The target was the UPF0250 protein HD_2015 from Gammaproteobacteria.

Target sequence: MPQAINLKDLPQAKLKDLLEFPCAFTFKVVGIHREDLVEDVVAITQVHAKGDCNPRQQRSSKGTYNSVSIDIIAEHIDQIETLYLELAKITGVRMVL

Starting minibinder sequence: SKELLYNILVISRKDGKTIFKNELLKGNTGELIPLQPEEIDKDEEKELVKIAKEHNGKYVKIEKKEGDVDITIYIFPIQPLQ

Backbone model:
């Protein structure tokens, strides 16, 4: 049974130590290939962030997955956390990066 | 910072079955916000891990065993943009 990661086991972060808001942030949503995945990702993103999200998609190496990239201007960390959770609920999504 | 965010992939293997889980970890509290786990096959695992590595570039890999379960963990820092 896998358990929660102990904080002592985490690597030290080398990216910016603190996000300063507003900041540009890119999500990559990876789900089972389907034609309307991009539309679902954009719809959820626009509920939680204003503006053009510049959606872009790629097919995975064996074609099993589509990855959809979207950009937001994040105004608070809670916005980023909310999008992680809501994007993950989209049918067929396997991970949100 | 108080709120280090990590994107975590947890891959558990037992009796030929592979379970993949993506999690978001708040570094300041140790709270895991798990995304729904899914059963996957070996090719799916390779595709998912490859996408994550290409998106983040940097990561830490941890391998451990808990009883008869093999666990692989990939930890990616959340990427800020400019």
């Amino acid at each position: 049974m896998p358990q929660a990661i102990n904080l002592k086991d985490l690597p030290q972060a080398k990216l910016k130590d603190l996000l300063e808001f507003p900041c540009a942030f890119t999500f990559k949503v990876v789900g089972i290939h389907r034609e309307d995945l991009v539309e679902d990702v954009v719809a959820i993103t626009q509920v939680h962030a204003k503006g053009d999200c510049n959606p872009r998609q790629q097919r995975s190496s064996k074609g099993t997955y589509n990855s959809v990239s979207i950009d937001i201007i994040a105004e608070h960390i809670d916005q980023i956390e909310t999008l992680y959770l809501e994007l993950a609920k989209i049918t067929g999504v396997r991970m949100v990066l | 910072s108080k709120e280090l965010l990590y994107n975590i992939l947890v891959i558990s293997r037992k009796d030929g079955k592979t379970i993949f889980k993506n999690e978001l970890l708040k570094g300041n509290t140790g709270e895991l916000i798990p995304l729904q786990p899914e059963e996957i096959d070996k090719d799916e695992e390779k595709e998912l891990v490859k996408i994550a590595k290409e998106h983040n570039g940097k990561y830490v890999k941890i391998e451990k065993k808990e009883g008869d379960v093999d666990i692989t963990i990939y930890i990616f820092p959340i990427q800020p943009l400019q």

All structures and effects described here were predicted, and none was measured.

The first mutant was G30→L + E47→L + I78→F. Binder G30 had grazed target L7, I78 had touched target F25 and Y84, and helical E47 had hydrogen-bonded to target S60, K62 and T64. Against the starting design, predicted binding was judged worse. The binder shifted, placing L47 against target Q58, S60, Y65 and S67. Losing the glutamate's hydrogen bonds may have outweighed the added packing.

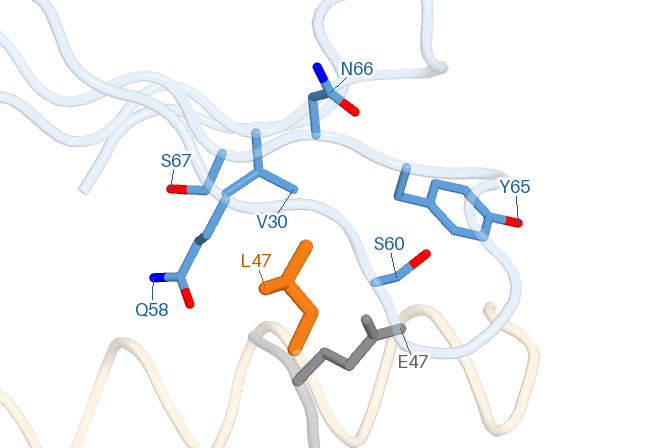
E47→L near target S60 and Y65, with the old binder superposed on the new pose (old side chain gray, new orange, target residues blue). In every panel, a dashed line is a polar contact in that particular model; the description keeps to bonds found in a majority of the models.

F20→H replaced a second-strand ring that lay on target M95. In the model, this mutant greatly underperformed the starting design. It could not be placed reliably on the target, perhaps because polar histidine is a poor partner for methionine.

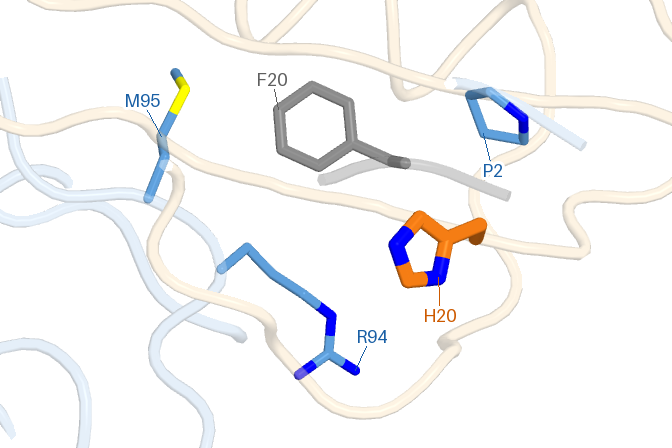
F20→H near target R94 and M95, with the mutant superposed on the earlier pose.

P80→M altered a loop residue resting on target L19. With it, the binder was predicted to bind far more avidly, and this became the working design. M80 also reached target C23, and binder K2 gained a salt bridge to target E20 as the pose shifted. That resettling may have mattered as much as the methionine's own contacts.

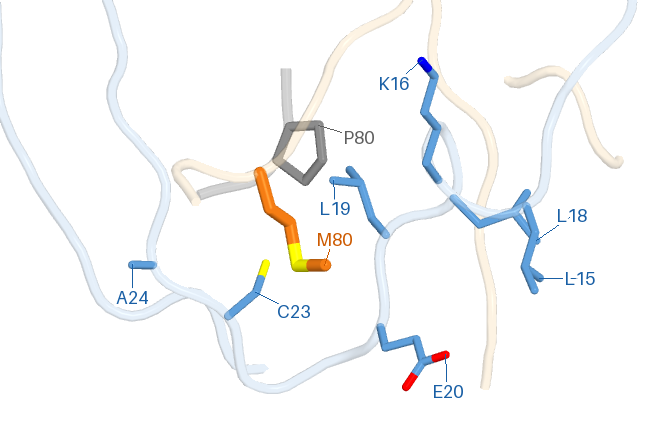
P80→M near target L19, E20 and C23.

In I8→V + N22→I + K26→R, the original strand residues had contacted target I5, M95 and E81, respectively, with N22 also hydrogen-bonding to target Y84 and the V96 backbone. Computed binding was judged far worse than the working design's. V8 kept its contact and R26 paired with target D78 and E81, but I22 lost both hydrogen bonds, a plausible source of the decline.

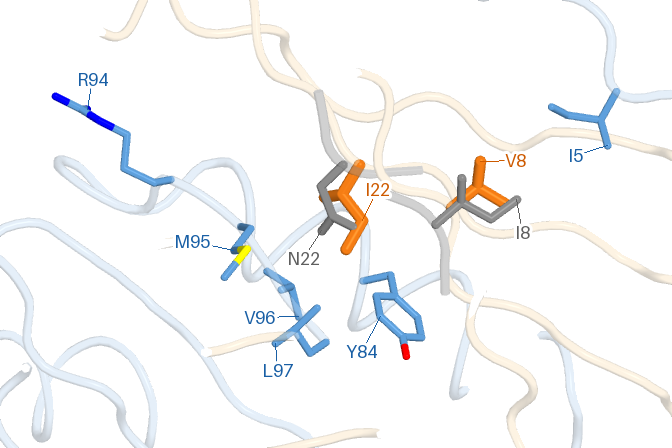
N22→I + I8→V near target I5, Y84, M95 and V96.

L32→Y + H55→Y + I73→F enlarged three side chains. L32 had skimmed target Q3, helical H55 had touched target T26, K28 and L97, and I73 had met target A4 and I5. Modelled binding fell far short of the working design's. Y55 bonded to the target T26 backbone, but binder residues 22–24 lost their hydrogen bonds to target Y84, suggesting that the bulk disturbed the fit.

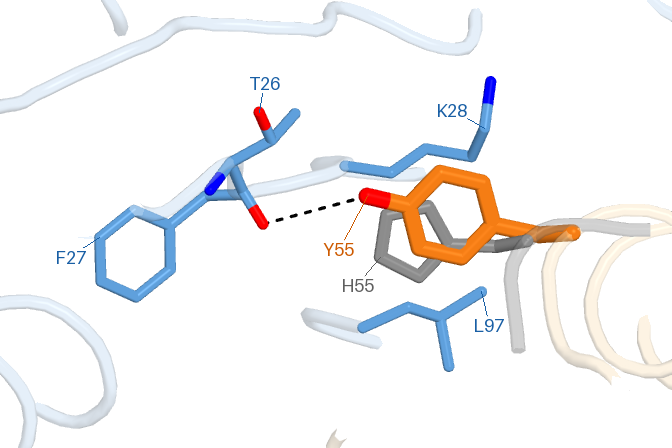
H55→Y near target T26, K28 and L97.

L81→K changed a loop residue at the fringe of target A24 and T26. The binder was expected to bind much as before, and the mutation was not kept. K81 formed a salt bridge with target D71 and a backbone hydrogen bond with target A24, gains possibly offset by the cost of desolvating lysine.

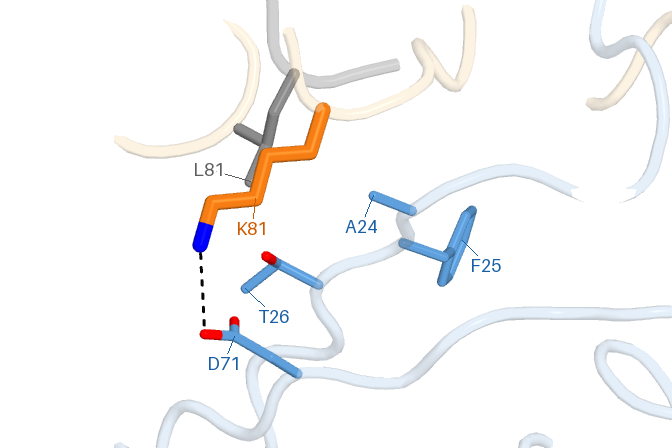
L81→K near target A24, T26 and D71.

P77→L + M80→P + L81→K combined that lysine with changes at P77, which had touched target P11, and M80, which had touched target L19 and C23. Predicted binding was judged better, and this became the working design. L77 spanned target P11, A13 and D17, P80 met target D17 and L19, and K81 bonded to target T26 and D71. Leucine's wider reach may have helped, although its effect was not isolated.

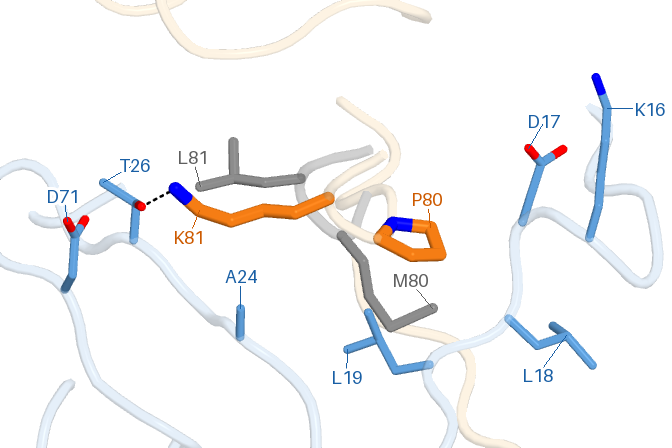
M80→P + L81→K near target D17, L19, T26 and D71.

E47→F removed the helical glutamate bonded to target S60, K62 and T64. In the prediction, the mutant greatly underperformed the working design. F47 lay against target V30, S60 and Y65, but nonpolar contact apparently could not replace hydrogen bonds to this target loop.

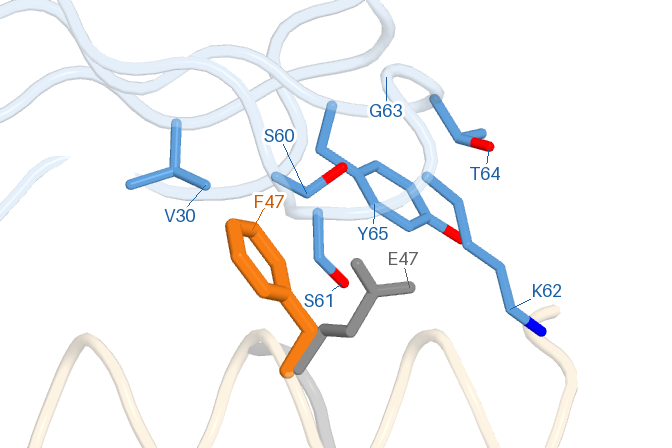
E47→F near target V30, S60, T64 and Y65.

Q79→Y replaced a loop glutamine hydrogen-bonded to target D17. The model suggested that the binder might well bind as before, and the working design stood. Y79 leaned on the same aspartate, seemingly an even trade of a hydrogen bond for packing.

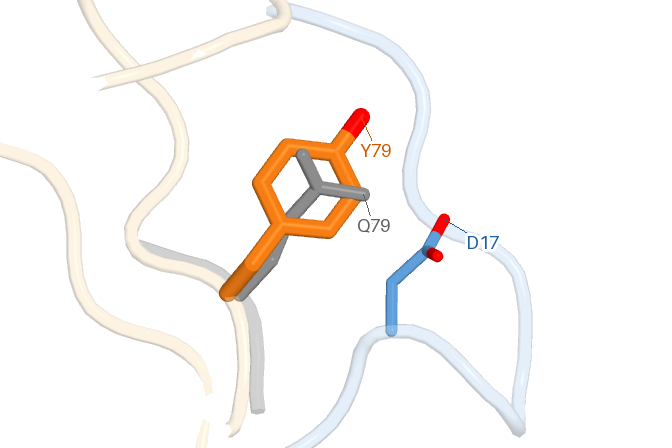
Q79→Y beside target D17.

L48→V shortened a helical side chain touching target Y65 and M95. Against the working design, computed binding was judged worse. V48 kept both partners, but binder N22 and E23 lost hydrogen bonds to target Y84. Valine, smaller and less suited to helices, may have changed how the binder sat.

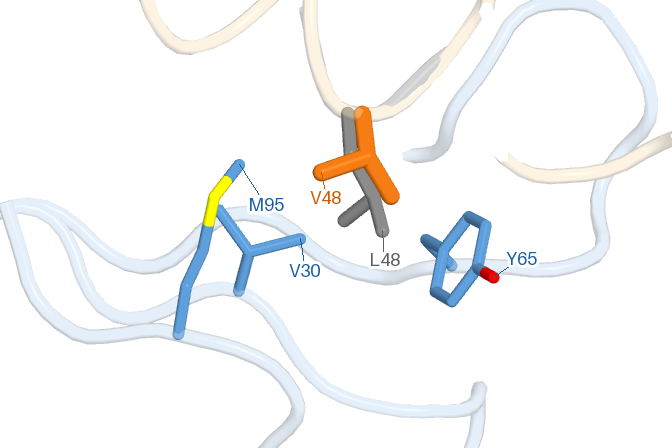
L48→V near target V30, Y65 and M95.

Y6→R + N22→Q + E23→D altered the first two strands. Y6 had covered target L10 and P11, N22 had bonded to target Y84 and V96, and E23 to target Q3 and Y84. Predicted binding lagged far behind the working design's. R6 bonded to target T26, Y84 and L97, Q22 lost the bond to target Y84, and D23 had no stable partner. Lost packing and altered side-chain lengths may both have contributed.

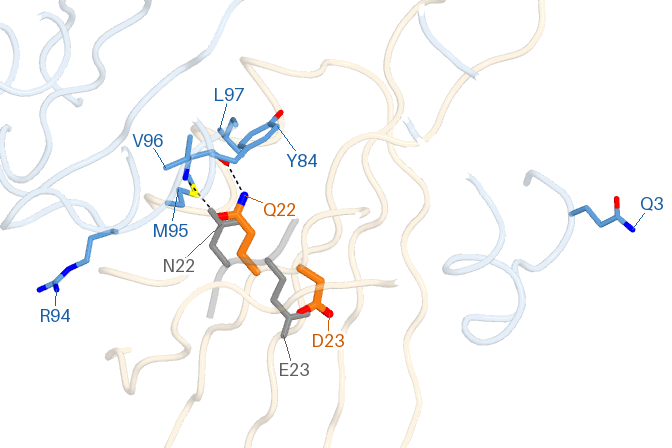
N22→Q + E23→D near target Q3, Y84 and V96.

L48→A truncated the leucine lying against target Y65 and M95. The binder was predicted to bind far less avidly, and no reliable placement emerged. Together with the milder loss for valine, this suggested that the hydrophobic site needed leucine's volume.

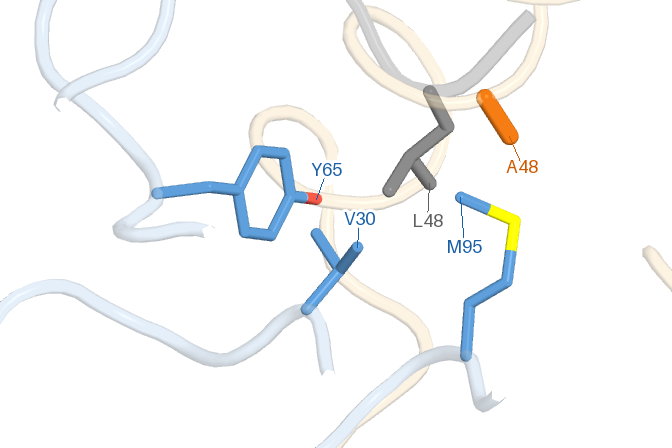
L48→A near target Y65 and M95, with the mutant superposed on the earlier pose.

In E38→D + I51→V + V60→K, E38 had touched target R94, helical I51 target V30 and M95, and V60 target P11. Modelled binding was judged worse than the working design's. D38 kept its partner and K60 reached the target K8 backbone, but V51 no longer met target V30. Thinner hydrophobic packing was one possible cause.

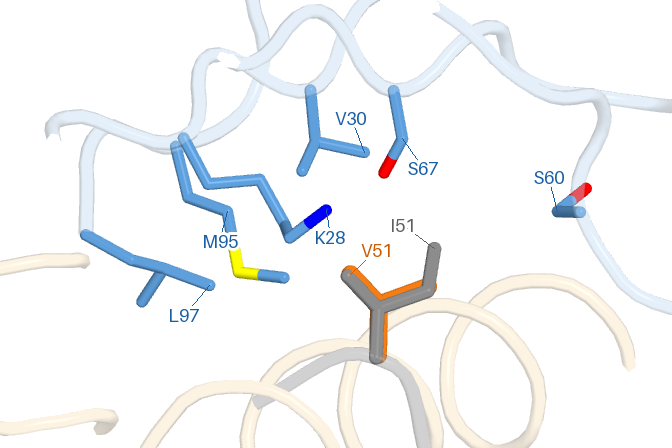
I51→V near target V30 and M95.

E3→F + F20→Y + K26→I changed a loop residue on target F21 and I77, the ring on target M95, and a lysine paired with target E81. The mutant underperformed the working design in predicted binding. F3 and Y20 kept their contacts, and Y20 added a bond to the target R94 backbone. I26 could not form the salt bridge, which may explain the loss.

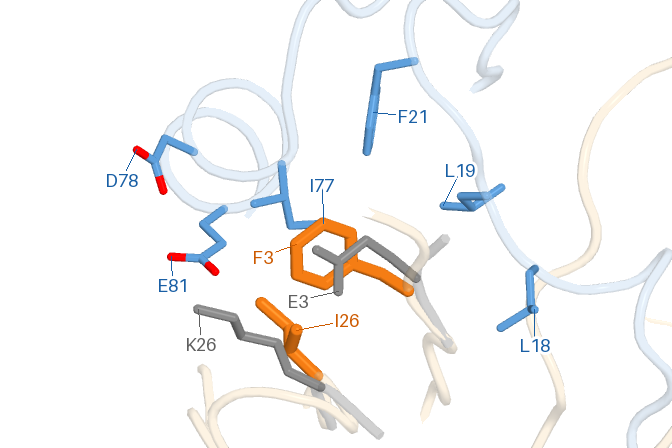
E3→F + K26→I near target F21, I77 and E81.

E31→D + I62→N + V69→M affected three strands. E31 had sat near the like-charged target E81, while I62 and V69 had touched target D9 and M1, respectively. The binder was expected to bind far less avidly. D31 had no stable contact, N62 and M69 only brushed their partners, and binder N22 and E23 lost bonds to target Y84. These losses probably outweighed any relief of repulsion.

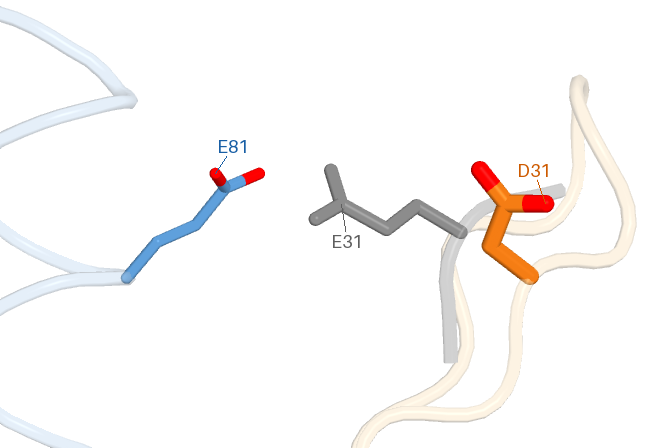
E31→D near target E81.

I33→M replaced a third-strand residue nestled against E81, Y84 and L85 of a target helix. Against the working design, predicted binding was judged worse. M33 merely grazed target Y84, suggesting that branched isoleucine filled this site better than flexible methionine.

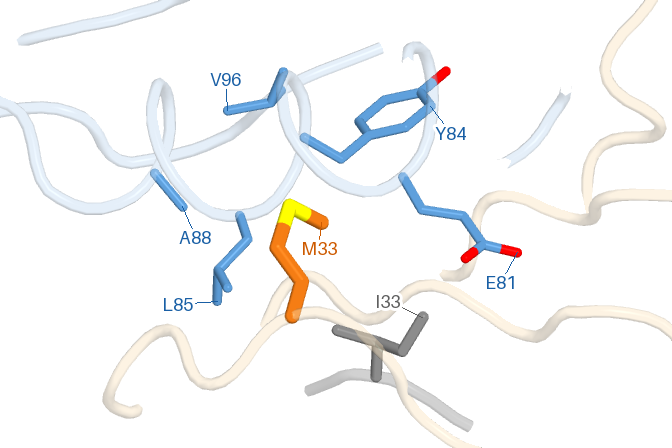
I33→M near target E81, Y84 and L85.

E38→L + E47→P + I51→A changed the residues facing target R94, the target S60–T64 loop, and target V30 and M95, respectively. Computed binding fell short of the working design's. The binder moved, and although L38 added contact with target Y65, P47 lost the loop hydrogen bonds and A51 touched only target K28. Proline may also have distorted the helix.

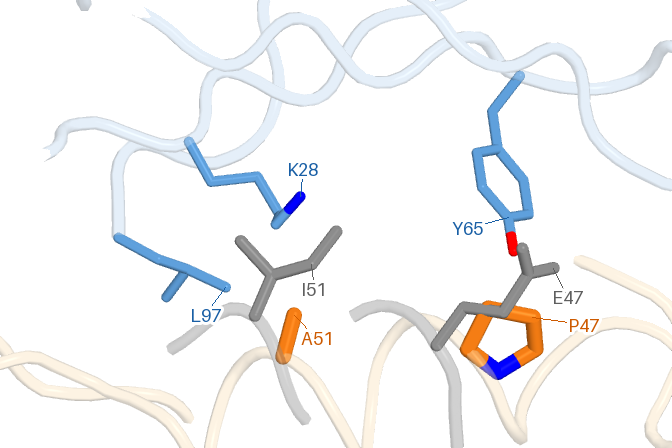
E47→P + I51→A near target K28 and Y65, with the old binder superposed on the new pose.

K81→S removed the lysine bonded to target T26 and D71. With serine, the binder was predicted to bind less avidly. S81 hydrogen-bonded to target A24 and T26, but the salt bridge was gone and binder L77 and P80 lost some packing. Lysine may therefore have helped seat this version of the loop.

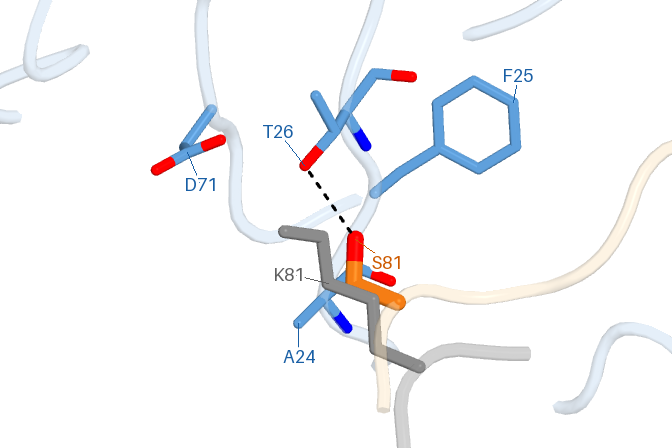
K81→S near target A24, T26 and D71.

The best design overall came from P80→M followed by P77→L + M80→P + L81→K, leaving a net change of P77→L + L81→K. Its interface was modelled with confidence, and its predicted binding was far better than the starting design's.

Final sequence: SKELLYNILVISRKDGKTIFKNELLKGNTGELIPLQPEEIDKDEEKELVKIAKEHNGKYVKIEKKEGDVDITIYIFLIQPKQ

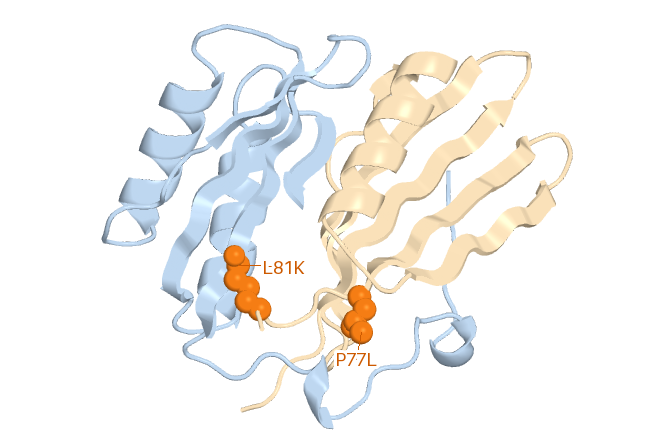
The final complex, with the target pale blue, the binder pale orange and the side chains changed by P77→L + L81→K as orange spheres.

The predictions favored hydrophobic cover for target M95, Y65 and V30, supplied by binder F20, L48 and I51, and a branched I33 against the target helix. Single mutations supported F20, L48 and I33, whereas I51 was changed only in combination. The preferred polar contacts were from binder E47 to the target S60–T64 loop and, on evidence from combined mutations, N22 to target Y84 and V96 and K26 to target E81. Near the binder's C-terminus, the models favored leucine at 77 together with lysine at 81, facing target P11 and D71, respectively, while position 79 tolerated tyrosine. They argued against shrinking L48, placing histidine at 20, making position 47 nonpolar, or disturbing the hydrogen bonds to target Y84.